# Mutating a minibinder against a fatty-acid binding domain protein

The target is a cytosolic fatty-acid binding proteins domain-containing protein from Hymenolepididae.

Target sequence: MERFLGAWKLEKTENFDEVMKELGVNVLKRTAGNTVKPVHIFEDLGDGKYCFKTESTFTKTSCNFKLGEEFDEHTSDGRDLKSVITIDGDVMRQVQKGEGRITYVDRVIEGNVLKTTVKVNDVVSTRTYIQVKK

Starting binder: SRRARNYRLVAAANAALFASQPGSSVRLDVADDGETAAITIRAMGQTFRFRLDGTRVTRLPGSTAEDLAAEAEIRAVIEAYLRRLEELARQ

Structure prediction before any mutation:
């Protein structure tokens, strides 16, 4: 977890429209999703607890979690999901479940870059974040 | 007109994006000929105002925005909505 702590600003995205289509997101919501560049924040709360926040001009979300324990996640696009986050070597793995779908989110750090892979069924998106100050 | 319909859809979509921010509002004033509109967004203690002319979005007087990054992102989303709606109308 230590390497993932801090703030990460979306810089580049690939194929995210197709992932959103696979999730049943309507065209205007996808238009916003393809345009907005949020900040993702991981904070250490102590005692094995962490906070995941998303921030953009339009929305702010926050959820608390412990590794390996299911938690409730409210996404910036308004979905309520059950999520589990684990660390597998250098990879942060997240499984999101809701609305009859499973989304796999993998995060890997390379220097000041956080590469996120979002997979729904056979559809994969890459979203690249750059480390920023809070 | 198609433009006026598009402007109303954009205003509704923007209002939905800000729905989780207390005290936010979106107002749309469409010109009588339906060709242009003014959109006024109140959020984060600021006022963001833009002129809509087809897919062109420009800043209007009366904006009190000091956060230029937020203004730019709001403008970018409005531009993207307008372009997408125009593309759909051609199909």
């Amino acid at each position: 977890m230590e390497r993932f702590l801090g703030a990460w600003k979306l810089e580049k995205t690939e194929n995210f429209d197709e992932v959103m289509k696979e999730l049943g997101v309507n065209v205007l919501k996808r238009t916003a999703g393809n345009t907005v560049k949020p900040v993702h924040i991981f904070e250490d709360l102590g005692d094995g607890k962490y906070c995941f926040k998303t921030e953009s001009t339009f929305t702010k979300t926050s959820c608390n979690f412990k590794l390996g324990e299911e938690f409730d996640e409210h996404t910036s696009d308004g979905r309520d999901l059950k999520s589990v986050i684990t660390i597998d070597g250098d990879v942060m793995r997240q499984v999101q479940k809701g609305e009859g779908r499973i989304t796999y989110v993998d995060r890997v750090i390379e220097g000041n870059v956080l590469k996120t892979t979002v997979k729904v069924n056979d559809v994969v998106s890459t979203r690249t974040y750059i480390q920023v100050k809070k | 007109s198609r433009r006026a319909r598009n402007y109303r859809l954009v205003a509704a979509a923007n209002a939905a994006l800000f729905a989780s921010q207390p005290g936010s509002s979106v107002r749309l004033d469409v010109a009588d000929d339906g060709e242009t509109a003014a959109i006024t967004i109140r959020a984060m203690g600021q006022t963001f105002r833009f002129r809509l002319d087809g897919t062109r979005v420009t800043r209007l007087p009366g904006s009190t925005a000091e956060d230029l990054a937020a203004e730019a992102e709001i403008r970018a989303v409005i531009e993207a909505y307008l372009r997408r709606l125009e593309e759909l109308a051609r199909q």

All structures and binding effects here are model predictions, not experimental findings.

## M44F and E73A

Under M44F and E73A, the binder's predicted affinity falls far below that of the starting design, which is the first incumbent, or best design so far. E73, on the binder's second helix, lies against target V36 and hydrogen-bonds to T57 and the backbone of K37. Alanine touches T57 but cannot form these bonds. In a binder loop, F44 rests on target T57, which methionine only grazes. The lost polar anchor is the likelier cause, though the mutations are not tested apart.

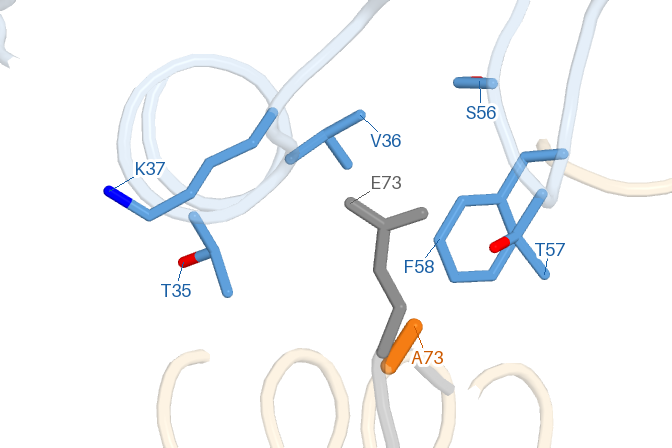
E73A near target V36, K37, T57 and F58, with the old side chain gray, the new one orange and target residues blue. Only one of the repeated predictions is pictured each time, with dashes for its possible hydrogen bonds; the text follows the consensus of the predictions, so the two can differ.

## L17I and L88Y

L17I and L88Y leave a much weaker predicted binder. In the incumbent, L17 on the first helix sits against target A32 and F58, and L88 on the second meets target V27. The variant cannot be placed reliably on the target, so its contacts offer no explanation. Isoleucine branches closer to the backbone than leucine, and tyrosine is larger; either could disturb the fit.

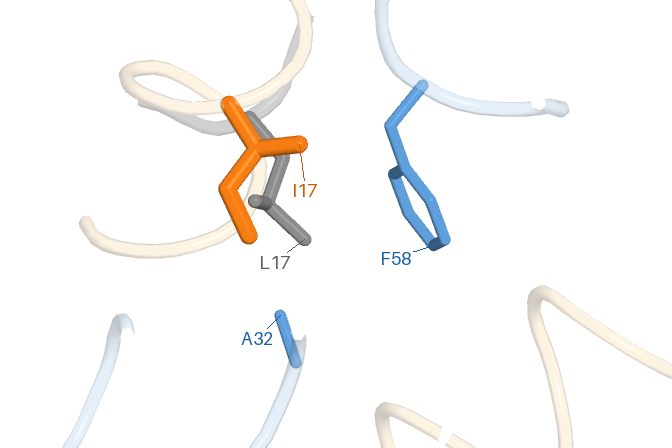
L17I with target A32 and F58.

## F18I and V77Y

The binder with F18I and V77Y is expected to bind far less avidly than the incumbent. Both original residues touch target F58, F18 from the first helix and V77 from the second, where it also meets target T35. The variant has no dependable bound structure. Removing a ring on one side of F58 and adding one on another may spoil the space it occupies.

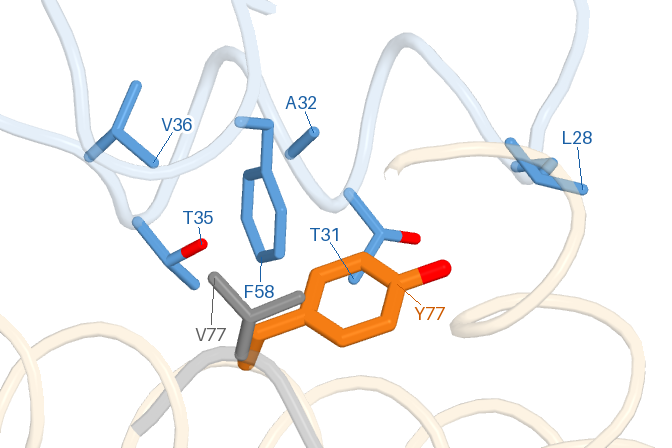
V77Y with target residues including T35 and F58.

## A16E and Y81F

A16E and Y81F appear beneficial to predicted binding, and the variant becomes the incumbent. On the second helix, F81 covers target L28, T31 and A32 just as tyrosine does, but without a hydroxyl, which may suit this largely nonpolar patch. On the first helix, A16 has no lasting contact, whereas E16 brushes target K29 and brings an opposite charge near it. Either mutation, or both, could supply the gain.

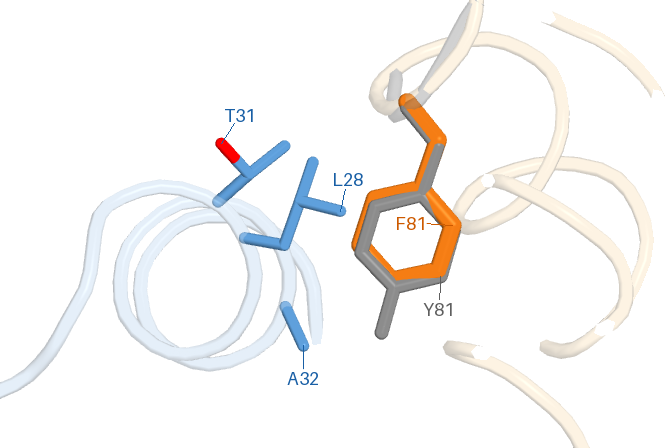
Y81F with target L28, T31 and A32.

## L9M and L17A

L9M and L17A may render the binder less potent than the incumbent, by a clear predicted margin. Position 9 on the first helix only skims target L28, whether leucine or methionine. A17 still touches target F58 but loses A32. The shorter side chain probably leaves part of the hydrophobic space between them unfilled.

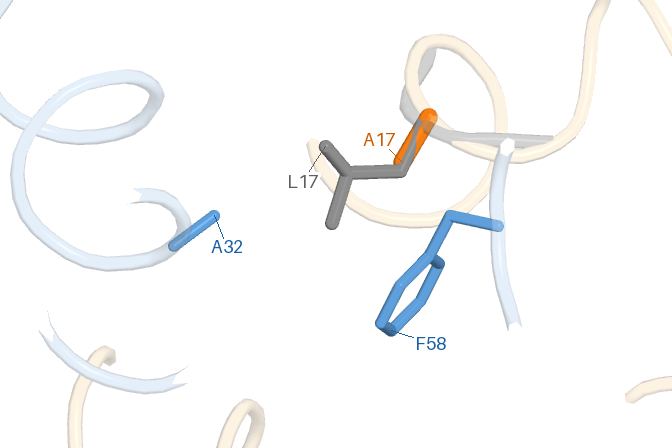
L17A with target A32 and F58.

## S20E and R84V

Under S20E and R84V, predicted affinity moves upward, and both mutations join A16E and Y81F in the incumbent. S20, in the loop after the first helix, lightly touches target F58 and T59; the longer glutamate hydrogen-bonds to target H74. On the second helix, R84 lies against target V27 but holds its positive charge near target R30. Valine removes that charge and settles against T31. The new bond and the relief of repulsion are both plausible contributors.

In this incumbent's model, binder E16 forms a salt bridge with target K29, and binder E73 also hydrogen-bonds to the backbone of target T57.

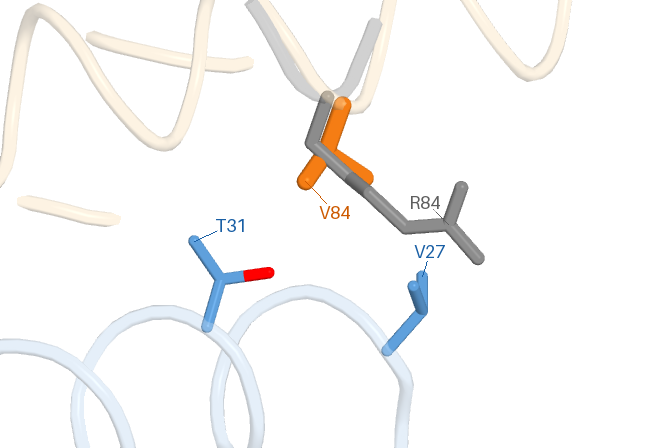
R84V with target V27 and T31.

## E66R and A69D

E66R and A69D leave an about equally good binder in the prediction, so the incumbent stays. Neither position 66, in a loop, nor position 69, on the second helix, holds a contact with the target before or after. Binder E73 loses its bond to the target T57 backbone, at no evident cost. These charge changes probably matter little because they lie off the interface.

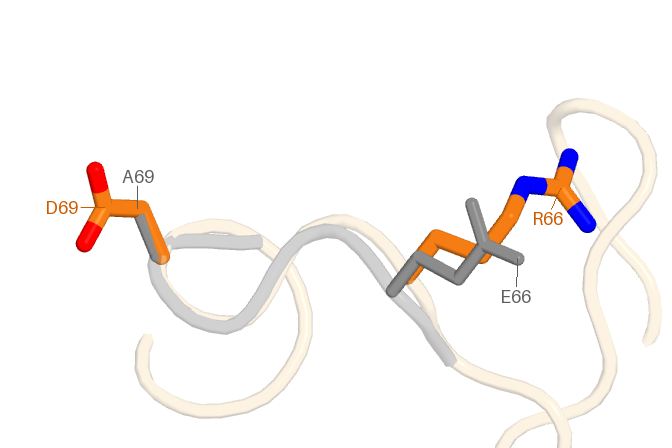
E66R and A69D, with no target residue near enough to be drawn.

## E16R and L88R

The binder with E16R and L88R is predicted to bind far less avidly than the incumbent. Arginine at 16 gives up the salt bridge and would be repelled by target K29. R88 still lies against target V27, but puts a charged group by a nonpolar side chain. Binder E73 again loses its bond to the target T57 backbone. Added positive charge may be unwelcome along a target helix that already carries K29 and R30.

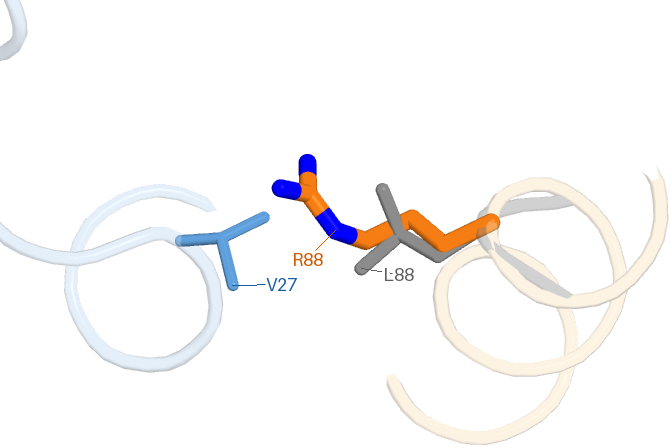
L88R with target V27.

## N14M and A15R

N14M and A15R appear inconsequential for predicted binding, and neither is kept. Both are on the first helix. M14 leans on target F58, which asparagine hardly reaches, while position 15 stays clear of the target. Since binder L17, F18, I74 and V77 already surround F58, further contact may have little to add.

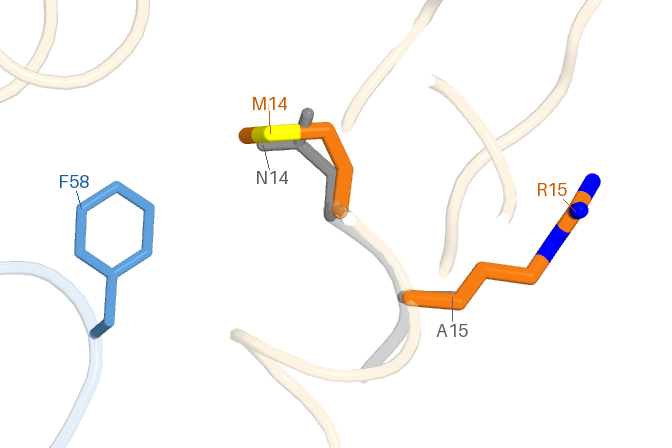
N14M and A15R with target F58.

## E20K and V84L

E20K and V84L may render the binder far less potent than the incumbent, according to the model. K20 only grazes target H74, without glutamate's hydrogen bond, and L84 meets target V27 instead of T31. Elsewhere, binder E16 loses its salt bridge to K29, F81 loses target A32, and L85 loses target L28. These wider losses suggest that the charge reversal, the larger side chain or both unsettle the binder's seat on the target helix.

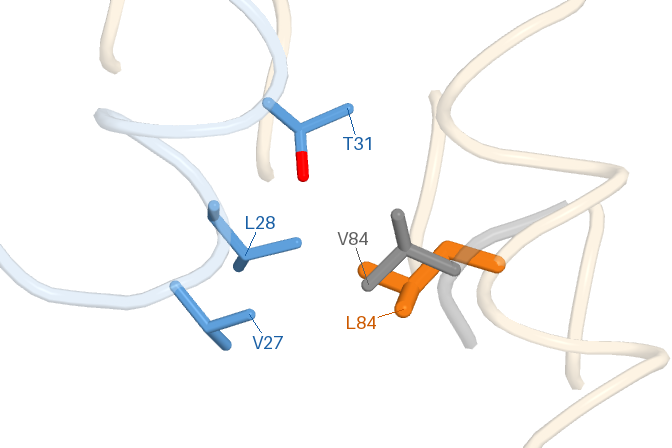
V84L with target V27, L28 and T31.

## E73R and F81V

Under E73R and F81V, predicted affinity drops steeply. No trustworthy complex emerges, so the cause can only be inferred. Arginine cannot stand in for glutamate as a hydrogen-bond acceptor at the target loops bearing K37 and T57. Valine is probably too small to cover target L28, T31 and A32 as the ring does.

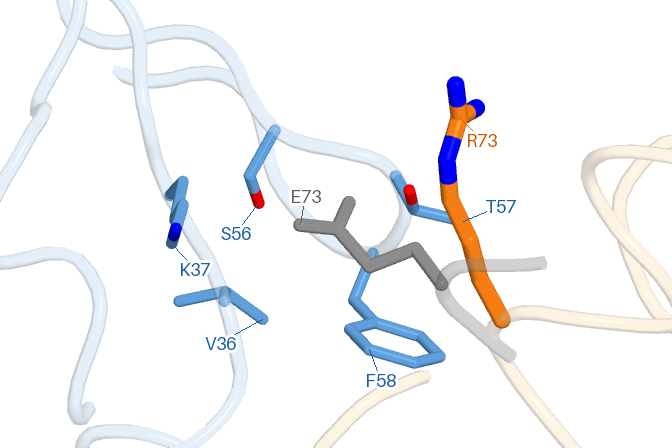
E73R with target residues including V36, K37 and T57.

## I74F and A76V

I74F and A76V, both on the second helix, leave a far weaker predicted binder. F74 keeps isoleucine's partners, target T57 and F58, and V76 presses on target T35, which alanine scarcely touches. Binder E73 now lies against T57 but loses the bond to its backbone. The contacts do not explain so large a decline, although the added bulk may crowd a region that is already filled.

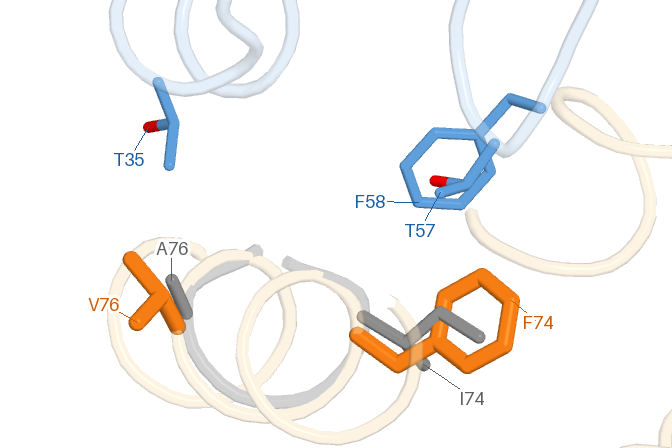
I74F and A76V with target T35, T57 and F58.

## L17G and A76K

The binder with L17G and A76K should, by prediction, bind much less avidly than the incumbent. G17 loses target A32 and only skims F58 and T59, while K76 stays as marginal to target T35 as alanine is. The binder shifts on the target: I74 leaves F58, V84 leaves T31, and E73 loses its bond to the T57 backbone. Glycine offers no side chain and tends to destabilize helices, making it the stronger suspect.

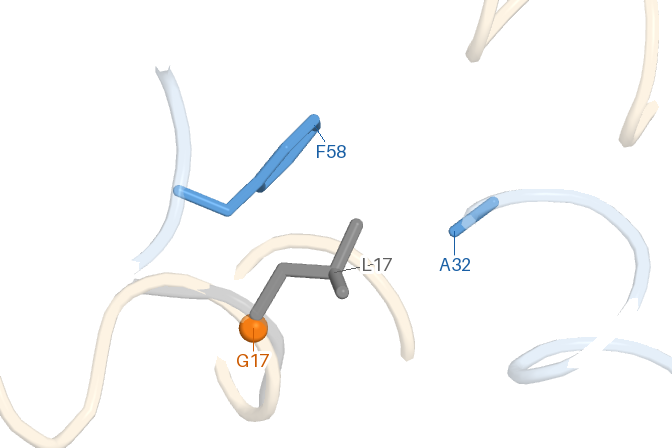
L17G with target A32 and F58.

## E16T and V77A

E16T and V77A appear strongly detrimental to predicted binding. T16 trades the salt bridge for simple contact with target L28 and K29, and binder A12 also comes against L28. A77 keeps target T35 but no longer reaches F58. Binder Q21 loses its hydrogen bonds to the backbone of target T57 and F58, and E73 loses target V36. The new contacts with L28 seem not to repay the looser hold on the target loops.

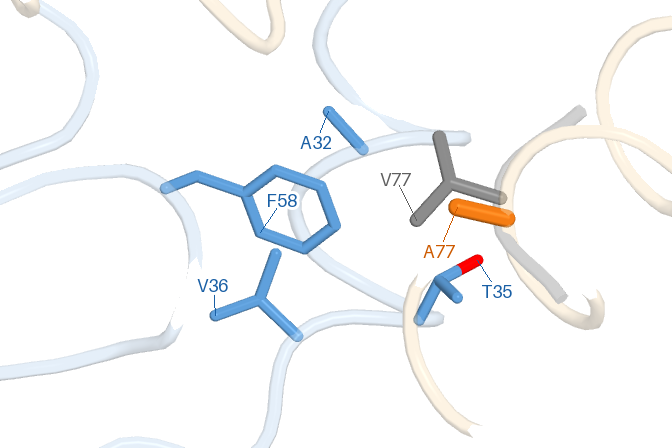
V77A with target A32, T35, V36 and F58.

## E16D and L17V

E16D and L17V are predicted to render the binder far less potent than the incumbent. D16 preserves the salt bridge with target K29. V17 keeps target F58 but, like alanine and glycine, loses A32, and binder L88 parts from target V27. The pattern suggests that position 17 needs leucine's reach, though aspartate and valine are also poorer helix formers than the residues they replace.

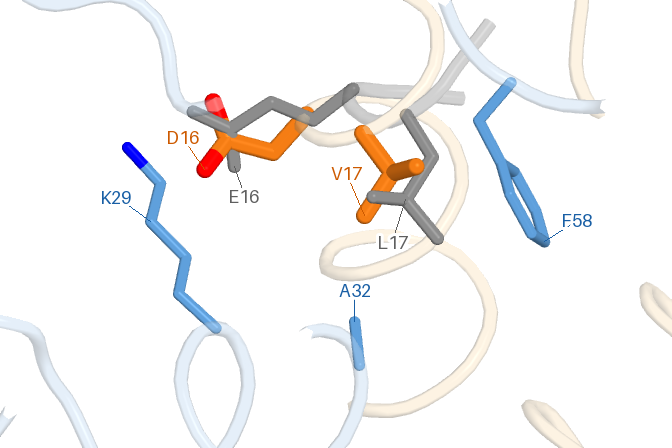
L17V and E16D with target K29, A32 and F58.

## E20S and E73Y

Under E20S and E73Y, computed affinity moves sharply downward. The variant's position on the target is too uncertain to read contacts from. Serine gives up the glutamate that bonds to target H74, but earlier incumbents form a complex with S20. Suspicion therefore falls more on Y73, whose bulky ring is unlikely to reproduce glutamate's bonds to target K37 and T57.

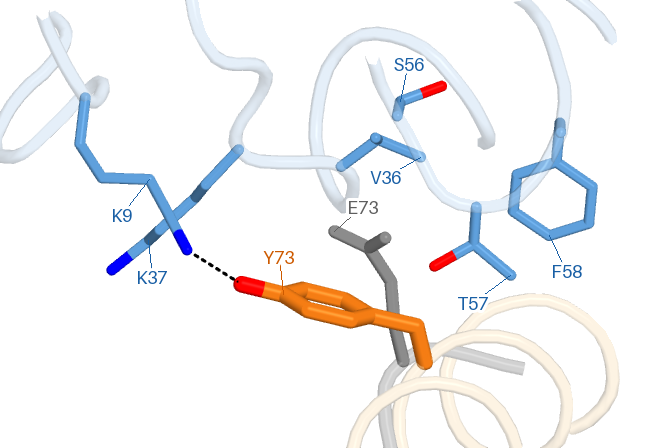
E73Y with target residues including V36, K37 and T57.

## E16V and F81K

E16V and F81K leave a markedly weaker predicted binder. V16 merely brushes target K29, with no charge to pair with it. K81 retains target L28 and T31 but loses A32, which binder V77 now touches, and E73 loses its bond to the target T57 backbone. A flexible, charged lysine is probably a poor substitute for a ring on this patch.

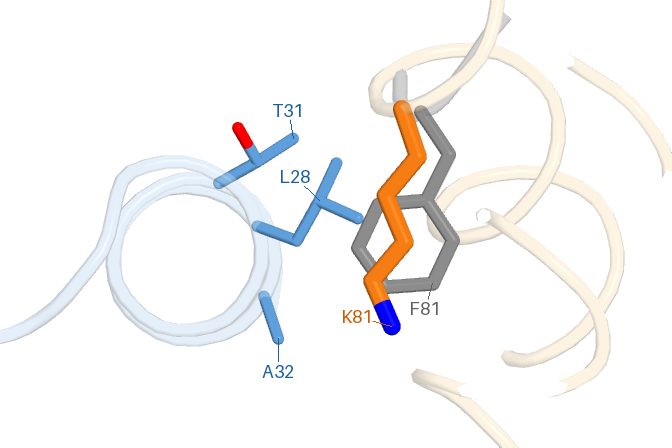
F81K with target L28, T31 and A32.

## The final design

The best design overall carries A16E, S20E, Y81F and R84V. It is predicted to bind far better than the starting design, with a confidently modelled interface.

Final binder: SRRARNYRLVAAANAELFAEQPGSSVRLDVADDGETAAITIRAMGQTFRFRLDGTRVTRLPGSTAEDLAAEAEIRAVIEAFLRVLEELARQ

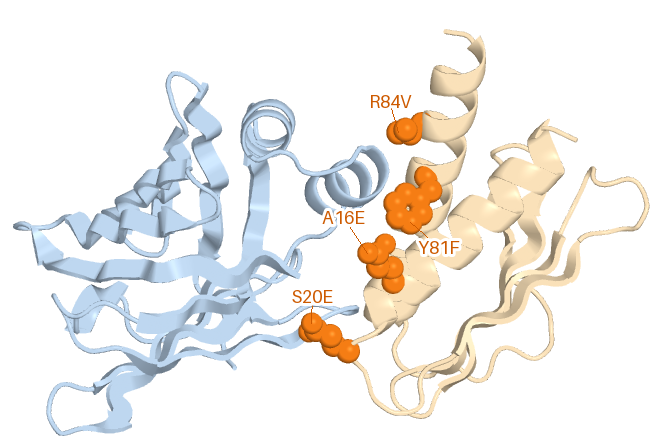
The whole final complex, with the target pale blue, the binder pale orange and side chains that differ from the start shown as orange spheres.

## What this target wants from a binder

Because mutations come in pairs, preferences at single positions are inferences. The predictions favor a closely fitted hydrophobic surround for target F58, made of binder L17, F18, I74 and V77. Leucine at 17 also reaches target A32, and every variant that replaces it fares worse. Along the target helix, they favor phenylalanine at binder position 81 over L28, T31 and A32, a small uncharged valine at 84 against T31, and leucines at 85 and 88 against L28 and V27.

Among the polar contacts, the predictions favor binder E73, bonded to target T57 and the K37 backbone; no variant lacking it holds up. Binder Q21, never mutated, bonds to the backbone of target T57 and F58. Glutamates at 16 and 20 complement target K29 and H74.

The predictions disfavor shrinking the side chains around target F58, introducing rings at binder positions 73, 74 or 77, and placing positive charge at 16, 20, 73, 81, 84 or 88. Binder positions 15, 66 and 69 seem to tolerate new charges, and extra contact from position 14 brings no evident gain.